# Mutating a nanobody against acyl carrier protein

A leucine, exposed near the start of a helix and surrounded by acidic side chains, was the landmark of this site on acyl carrier protein. The binder facing it was a nanobody (VHH). Every structure and outcome here was computed rather than measured, so each statement about binding is a model's prediction.

Target sequence: MASQLDFKELQELSAEILGIDPEQVQMDKSFQRDLAADSLDLVELIAAIEDKYDVELPDEELEKMKTIADLWKFLEQKTAERLEA

Starting nanobody: QVQLVETGGGSVQAGDSLTLSCAASERIEDIYRLGWYRQVPGKEREPVAALYIPRGTTNYADSVEGRFTISRDNAKNTMYLRMSSLKPEDTAVYYCAAYQRPGSGGRVRYWGQGTQVTVSS

Predicted structure:
């Protein structure tokens, strides 16, 4: 269970799943265009994110996620909601 | 450098099963992802199935979920795609692909030459 969001942890997890250098995982990078992630890569990454952060990401939200920043914003929102509960 | 060779393609009828093989020149346990892709002329190559070695998980495109199974045999250095309940829309050139484990320098993907699968109604 994540106690506090750390972008470096997201970088390292994303890099492990996608098979890239963590330094390539930056806020402005597109999953498809910049990181060469296909749809199955995204499914695998999202599954790993859900497990690590104990969150659920519906398919509708996944379809809207194009960049690392989109994923980070989702995690920030889910973490904020958890603290308020 | 990883060399990949697909075999097992052919012509079958709808409802039939077919198993593709992908022999690798490197030990497949040293590869972080193996996958199958397919391409219909005039369209982009699309992912079909993937096997992620670090986590031991598999993922499938929605169009083949429940019909196709990806697997591997480390002793033979070979990945497989078992295709059942084949449909005419499964007709394509099928490619296997491998990604090397992470290191400095980024994502490196290797492709096989492709094998044709034709499914007649």

Residues are numbered sequentially along each chain, without an antibody numbering scheme. In the starting complex, target L40 lay against the nanobody's P47, A50 and N59. The neighbouring target aspartates D38 and D41 formed salt bridges with binder R33, while several CDR2 residues gathered around target E44. CDR1 and CDR3 also reached the target's L18 and G19, where a helix gives way to a loop. Each mutant was made from the best design so far, called the working design, and compared with it.

## 1. R55->S

The CDR2 mutation R55->S made the nanobody less likely to bind, by the model. R55 had rested against target I17 and A48 and formed a salt bridge with target E44, whereas the serine mutant could not be placed reliably. Serine is short and neutral, so it probably lacked the reach and charge that suited this acidic surface. The starting sequence remained the working design.

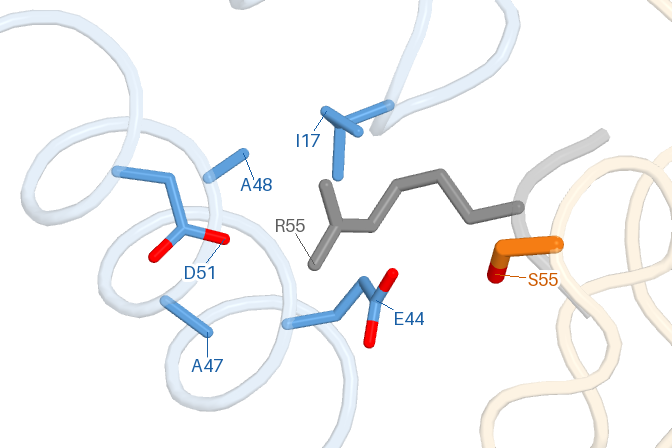
R55->S laid onto the earlier pose, with the old side chain in gray, the new one in orange, and target I17, E44, A47, A48 and D51 in blue. Only one of the repeated predictions is pictured each time, with dashes for its possible hydrogen bonds; some don't hold up in repeat predictions, and the text doesn't count them.

## 2. Y52->L

With Y52->L, also in CDR2, the model judged binding less likely. The tyrosine had lain against target E44 and hydrogen-bonded to the D41 side chain and the backbone of L40 and D41. No dependable complex emerged for the mutant, which was set aside. Leucine is hydrophobic, but its branched shape may have been a poor substitute for a flat ring along the helix.

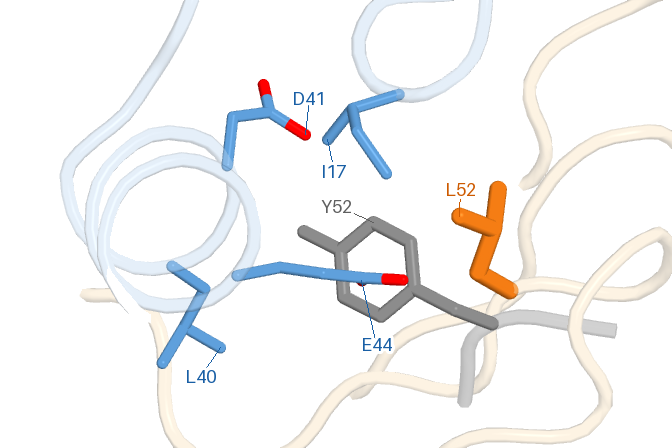
Y52->L beside target I17, L40, D41 and E44.

## 3. P54->N

The CDR2 mutant P54->N was more likely to bind, according to the model. Proline had only grazed target E16, and asparagine did the same, so the local contact did not explain the gain. Elsewhere, binder N59 settled against target E44, and binder R101 gained hydrogen bonds to the backbone of target A15 and E16. Removing proline's backbone constraint may have let the nanobody seat itself differently. This mutant became the working design.

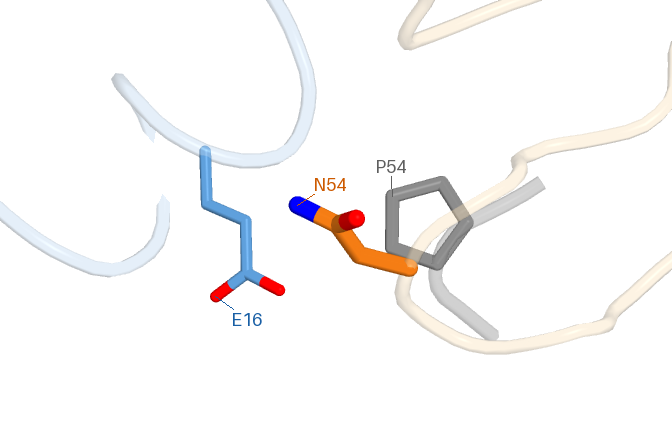
P54->N next to target E16.

## 4. T57->V

Binding became far less likely in the model after T57->V in CDR2. Threonine had hydrogen-bonded to target E44, and the mutant had no well-defined position on the target. Valine is almost the same shape but has a methyl in place of the hydroxyl, which suggests that the hydrogen bond to the carboxylate mattered. T57 was kept.

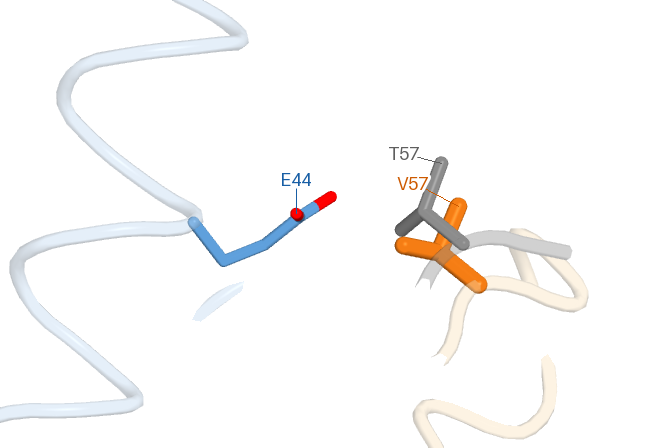
T57->V next to target E44.

## 5. A50->F

A50->F, in CDR2, gave a nanobody that the model rated far less likely to bind. Alanine's methyl group had sat directly against target L40. The mutant's placement was too uncertain to read contacts from, but a phenyl ring plausibly crowded the space that the target leucine needed. The working design retained alanine.

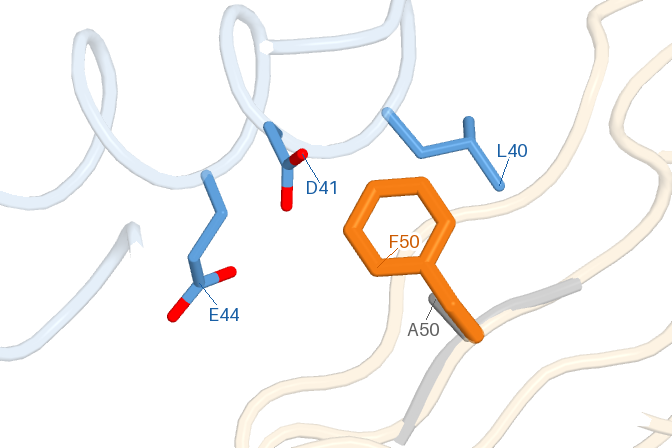
A50->F overlaid on the earlier pose, with target L40, D41 and E44.

## 6. R55->L

The model found the R55->L mutant far less likely to bind. In the working design, R55 now lay along target E44 and A48 and formed salt bridges with E44 and D51. Leucine yielded no trustworthy complex and was dropped. It offers more nonpolar surface than serine, yet neither can pair with a carboxylate, so the long, positively charged side chain was probably what both lacked.

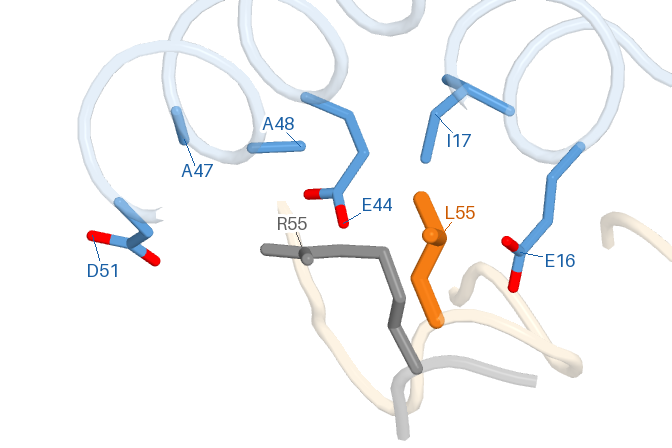
R55->L on the earlier pose, among target residues including E44, A48 and D51.

## 7. Y52->R

Y52->R left the nanobody far less likely to bind, by the model. The tyrosine's contacts with target L40, D41 and E44 gave way to an unresolved arrangement, and the mutation was discarded. Arginine might seem a natural partner for these acids, but binder R33 and R107 were already close to D41. A flexible cation may have crowded those charges while failing to replace the ring's packing.

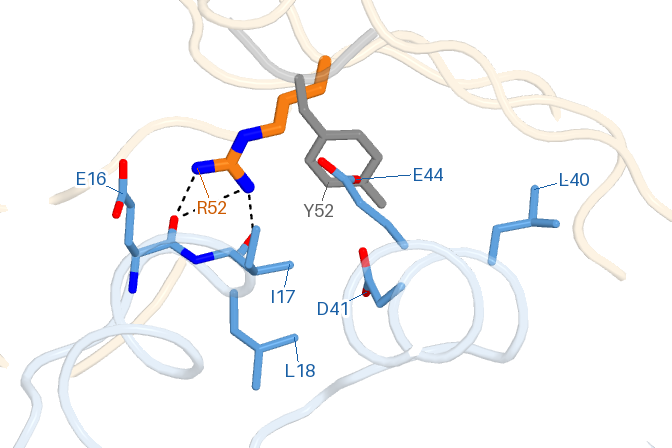
Y52->R with nearby target residues, including L40, D41 and E44.

## 8. Y52->N

For Y52->N, the prediction was that binding was far less likely. The model could not settle on a complex, so the working design stayed as it was. Asparagine can form hydrogen bonds, but it is much smaller than tyrosine and presumably left the space beside target L40, D41 and E44 unfilled.

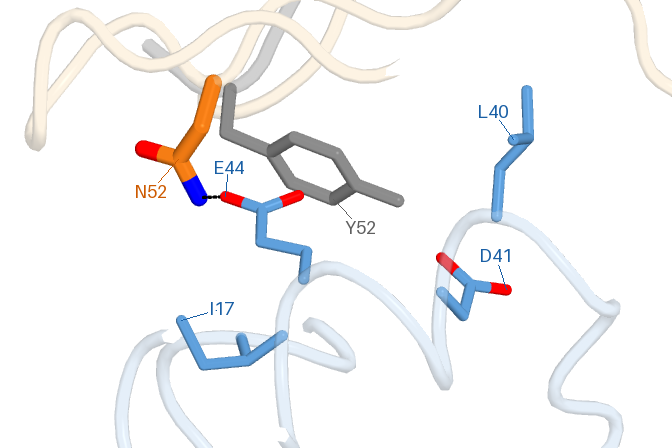
Y52->N facing target I17, L40, D41 and E44.

## 9. R33->Y

In CDR1, R33->Y made predicted binding far less likely. R33 had formed salt bridges with target D38 and D41, which flank L40, and without it the nanobody found no reliable orientation. A guanidinium group can span neighbouring carboxylates and offset their charge. Neutral tyrosine probably could not fill that role, and R33 was retained.

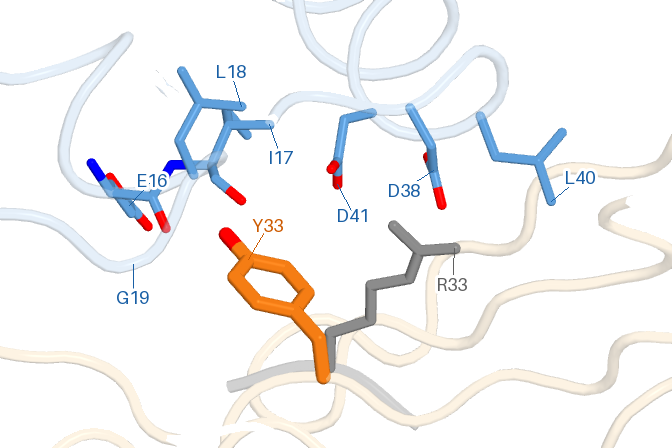
R33->Y superimposed on the earlier pose, near target residues including D38, L40 and D41.

## 10. Y32->F/R33->Y/Y99->H

The combination Y32->F/R33->Y/Y99->H was far less likely to bind in the model's estimate. Binder Y32 in CDR1 had covered target L18 and G19 and hydrogen-bonded to the L18 backbone. R33 had paired with target D38 and D41, while Y99 in CDR3 only brushed D38. The mutant had no dependable placement and was rejected. Because R33->Y had been very damaging alone, it could account for the result, leaving the effects of the other mutations unknown.

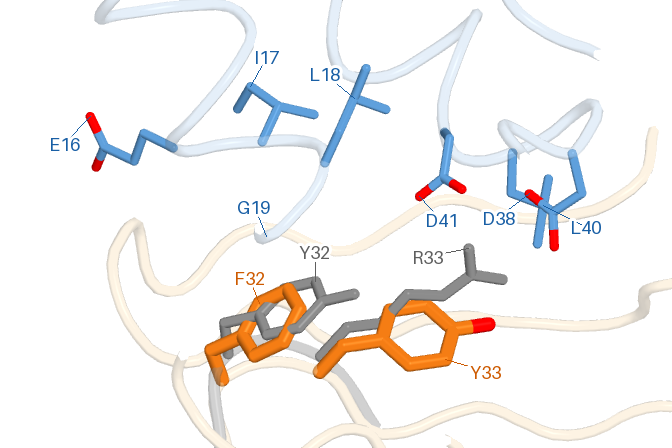
Y32->F/R33->Y on the earlier pose, with target residues including L18, G19, D38 and D41.

## 11. T57->Y

By the model, T57->Y was far less likely to bind than the working design. Threonine's hydrogen bond to target E44 was again at stake, and no credible complex was obtained. Tyrosine also has a hydroxyl, but carries it much farther from the backbone on a bulky ring. Together with the valine result, this suggested a need for a donor at threonine's short reach, and T57 stayed.

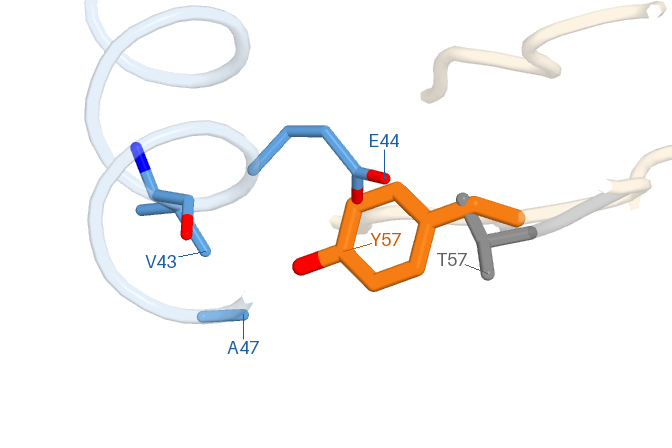
T57->Y laid onto the earlier pose beside target V43, E44 and A47.

## 12. R55->M

R55->M produced a mutant predicted to be far less likely to bind. Its position on the target was uncertain, and it was not kept. Methionine is long and flexible enough to imitate some of arginine's packing against target E44 and A48, but cannot form the salt bridges with E44 and D51. With serine, leucine and methionine all faring worse, lost charge was the simplest shared explanation.

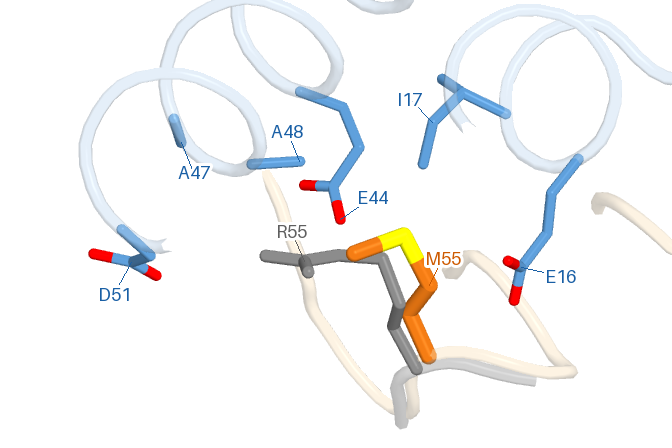
R55->M overlaid on the earlier pose, near target residues including I17, E44, A48 and D51.

## 13. Y32->R/Y52->L/N59->G

Together, Y32->R/Y52->L/N59->G made binding far less likely, as the model saw it. The mutations removed the ring over target L18 and G19, the ring beside target L40, D41 and E44, and the CDR2 asparagine that had touched target V43 and hydrogen-bonded to E44. No clear arrangement replaced those contacts, and none of the mutations was carried forward. Y52->L had been unfavorable in the starting design, but the loss here could not be assigned to any one change.

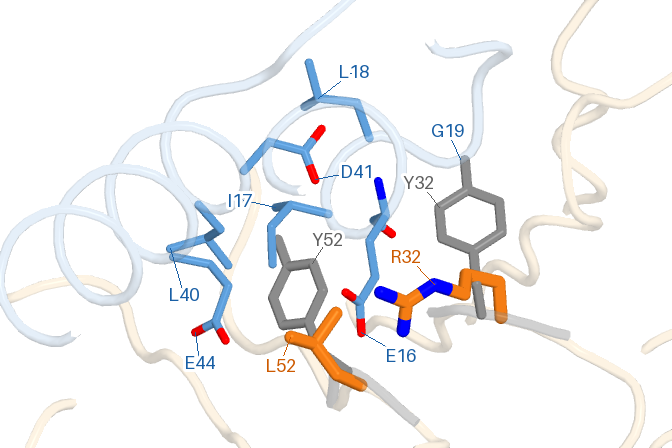
Y32->R/Y52->L on the earlier pose, with target residues including L18, G19, L40, D41 and E44.

## 14. Y52->F

With Y52->F, the nanobody was more likely to bind, by the model. Phenylalanine gave up the hydrogen bonds to target L40 and D41 and instead lay against L40 as well as E44. Binder N59 also lost its packing against target E44.

Since leucine, arginine and asparagine had all done worse here, the aromatic ring appeared to be the useful part of tyrosine. A buried hydroxyl must shed its water, and its hydrogen bonds may not have repaid that cost. F52 joined N54 in the working design.

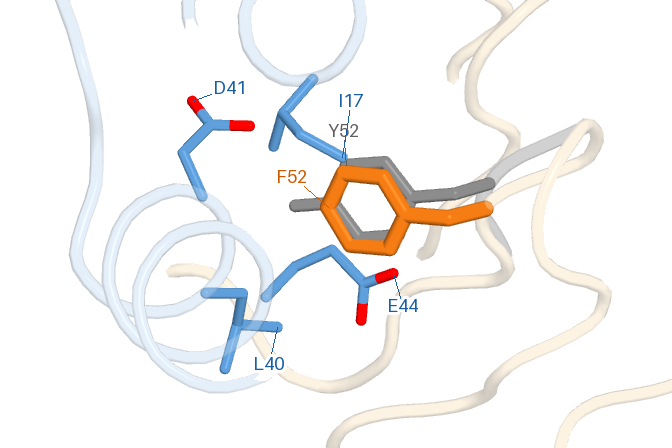
Y52->F alongside target I17, L40, D41 and E44.

## 15. Y32->F/P102->G/G103->S

The model rated Y32->F/P102->G/G103->S more likely to bind. Binder F32 still covered target L18 and G19, though without tyrosine's hydrogen bond to the L18 backbone. In CDR3, P102 had only skimmed target G19, and neither G102 nor S103 made a lasting contact with the target.

The new contacts arose nearby: binder R101 came against target G19, and binder G105 formed a backbone-to-backbone hydrogen bond with target D21. Altered flexibility may have let CDR3 fit the target loop more closely, although no mutation was tested alone and none could take the credit. All three entered the working design.

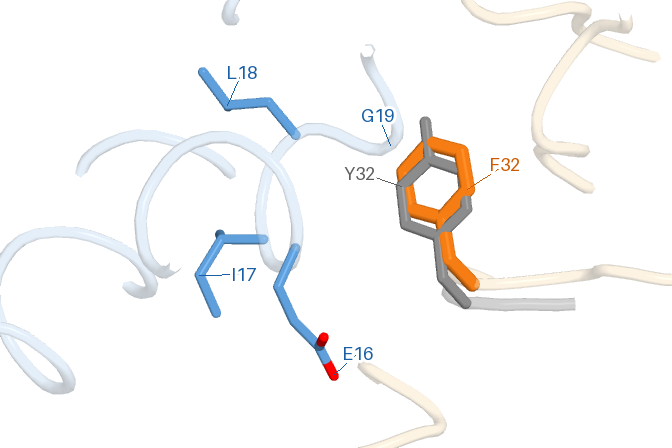
Y32->F near target E16, I17, L18 and G19.

## 16. T57->V

Repeated on the updated working design, T57->V made binding less likely in the model. This time the complex could be interpreted: valine touched target E44 but could not hydrogen-bond to it. Binder F52 lost its contact with target L40, and binder R55 lost its salt bridge to target D51 while gaining contact with I17. The hydroxyl may therefore have helped to position the rest of CDR2. Threonine was again retained.

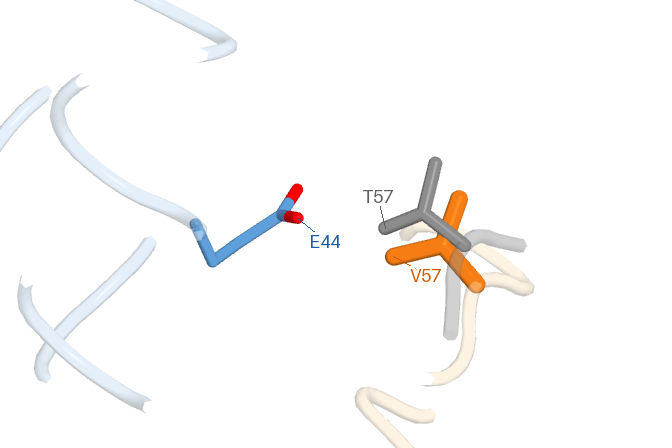
T57->V shown with target E44.

## 17. G105->A

The CDR3 mutant G105->A was predicted to be less likely to bind. Glycine's backbone had hydrogen-bonded to the backbone of target D21 and to target Q24, whereas alanine made only glancing contact with Q24. Binder G102 gained a backbone hydrogen bond with target G19, and R55 reached target I17, but F52 parted from target L40 and R55 lost its salt bridge to target D51. The added methyl may have disfavored the loop shape that glycine allowed. The mutation was not adopted.

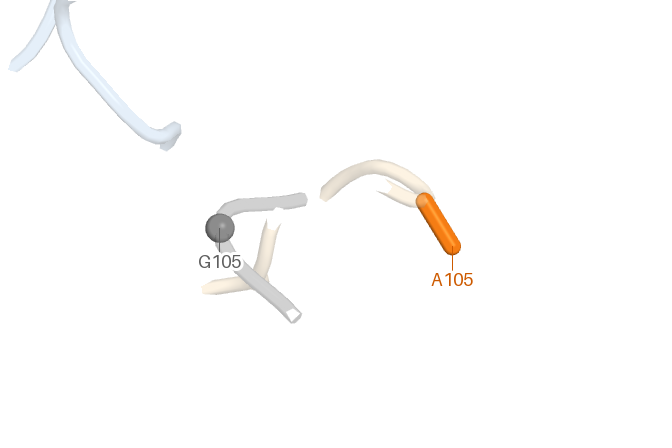
G105->A with the old binder laid onto the new pose and no target residue close enough to be drawn.

## The resulting design

The best design overall was mutant 15, carrying Y32->F/Y52->F/P54->N/P102->G/G103->S. By the model, it was far more likely to bind than the starting nanobody, although confidence in its predicted interface was only moderate.

Final sequence: QVQLVETGGGSVQAGDSLTLSCAASERIEDIFRLGWYRQVPGKEREPVAALFINRGTTNYADSVEGRFTISRDNAKNTMYLRMSSLKPEDTAVYYCAAYQRGSSGGRVRYWGQGTQVTVSS

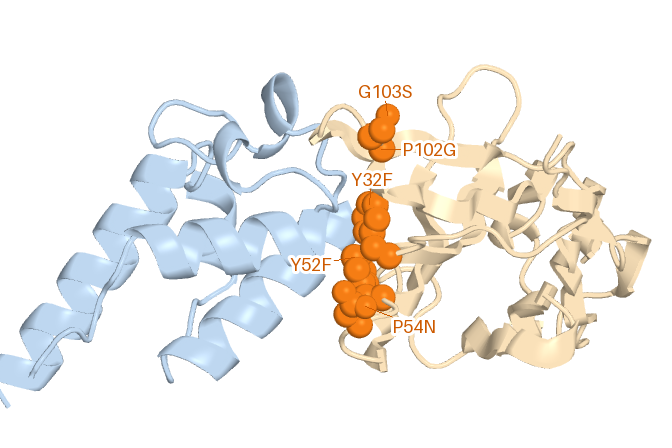
The whole final complex, with the target in pale blue, the binder in pale orange and the side chains that differ from the start as orange spheres.

## What this target wants from a binder

The predictions favored positive charge at particular places on the acidic surface. Binder R33 paired with target D38 and D41, and R55 with target E44 and D51, and every neutral replacement tried at either position did worse. Target E44 was also best served by the short hydroxyl side chain of binder T57. Binder Y37 and R107 engaged target D38 and D41, respectively, but were never varied.

Around target L40, the model preferred a small residue at binder position 50 and an aromatic ring at 52, with phenylalanine ahead of tyrosine. It favored asparagine over proline at 54, and in the final complex N54 hydrogen-bonded to target E16. Along the target's L18 to Q24 stretch, it favored glycine at binder position 105, with F32, G102 and S103 supported only as a group.

The changes to avoid, on these predictions, were neutralizing binder R33 or R55, putting a bulky ring at 50, removing the ring at 52, deleting or displacing the hydroxyl at 57, and adding a side chain at 105.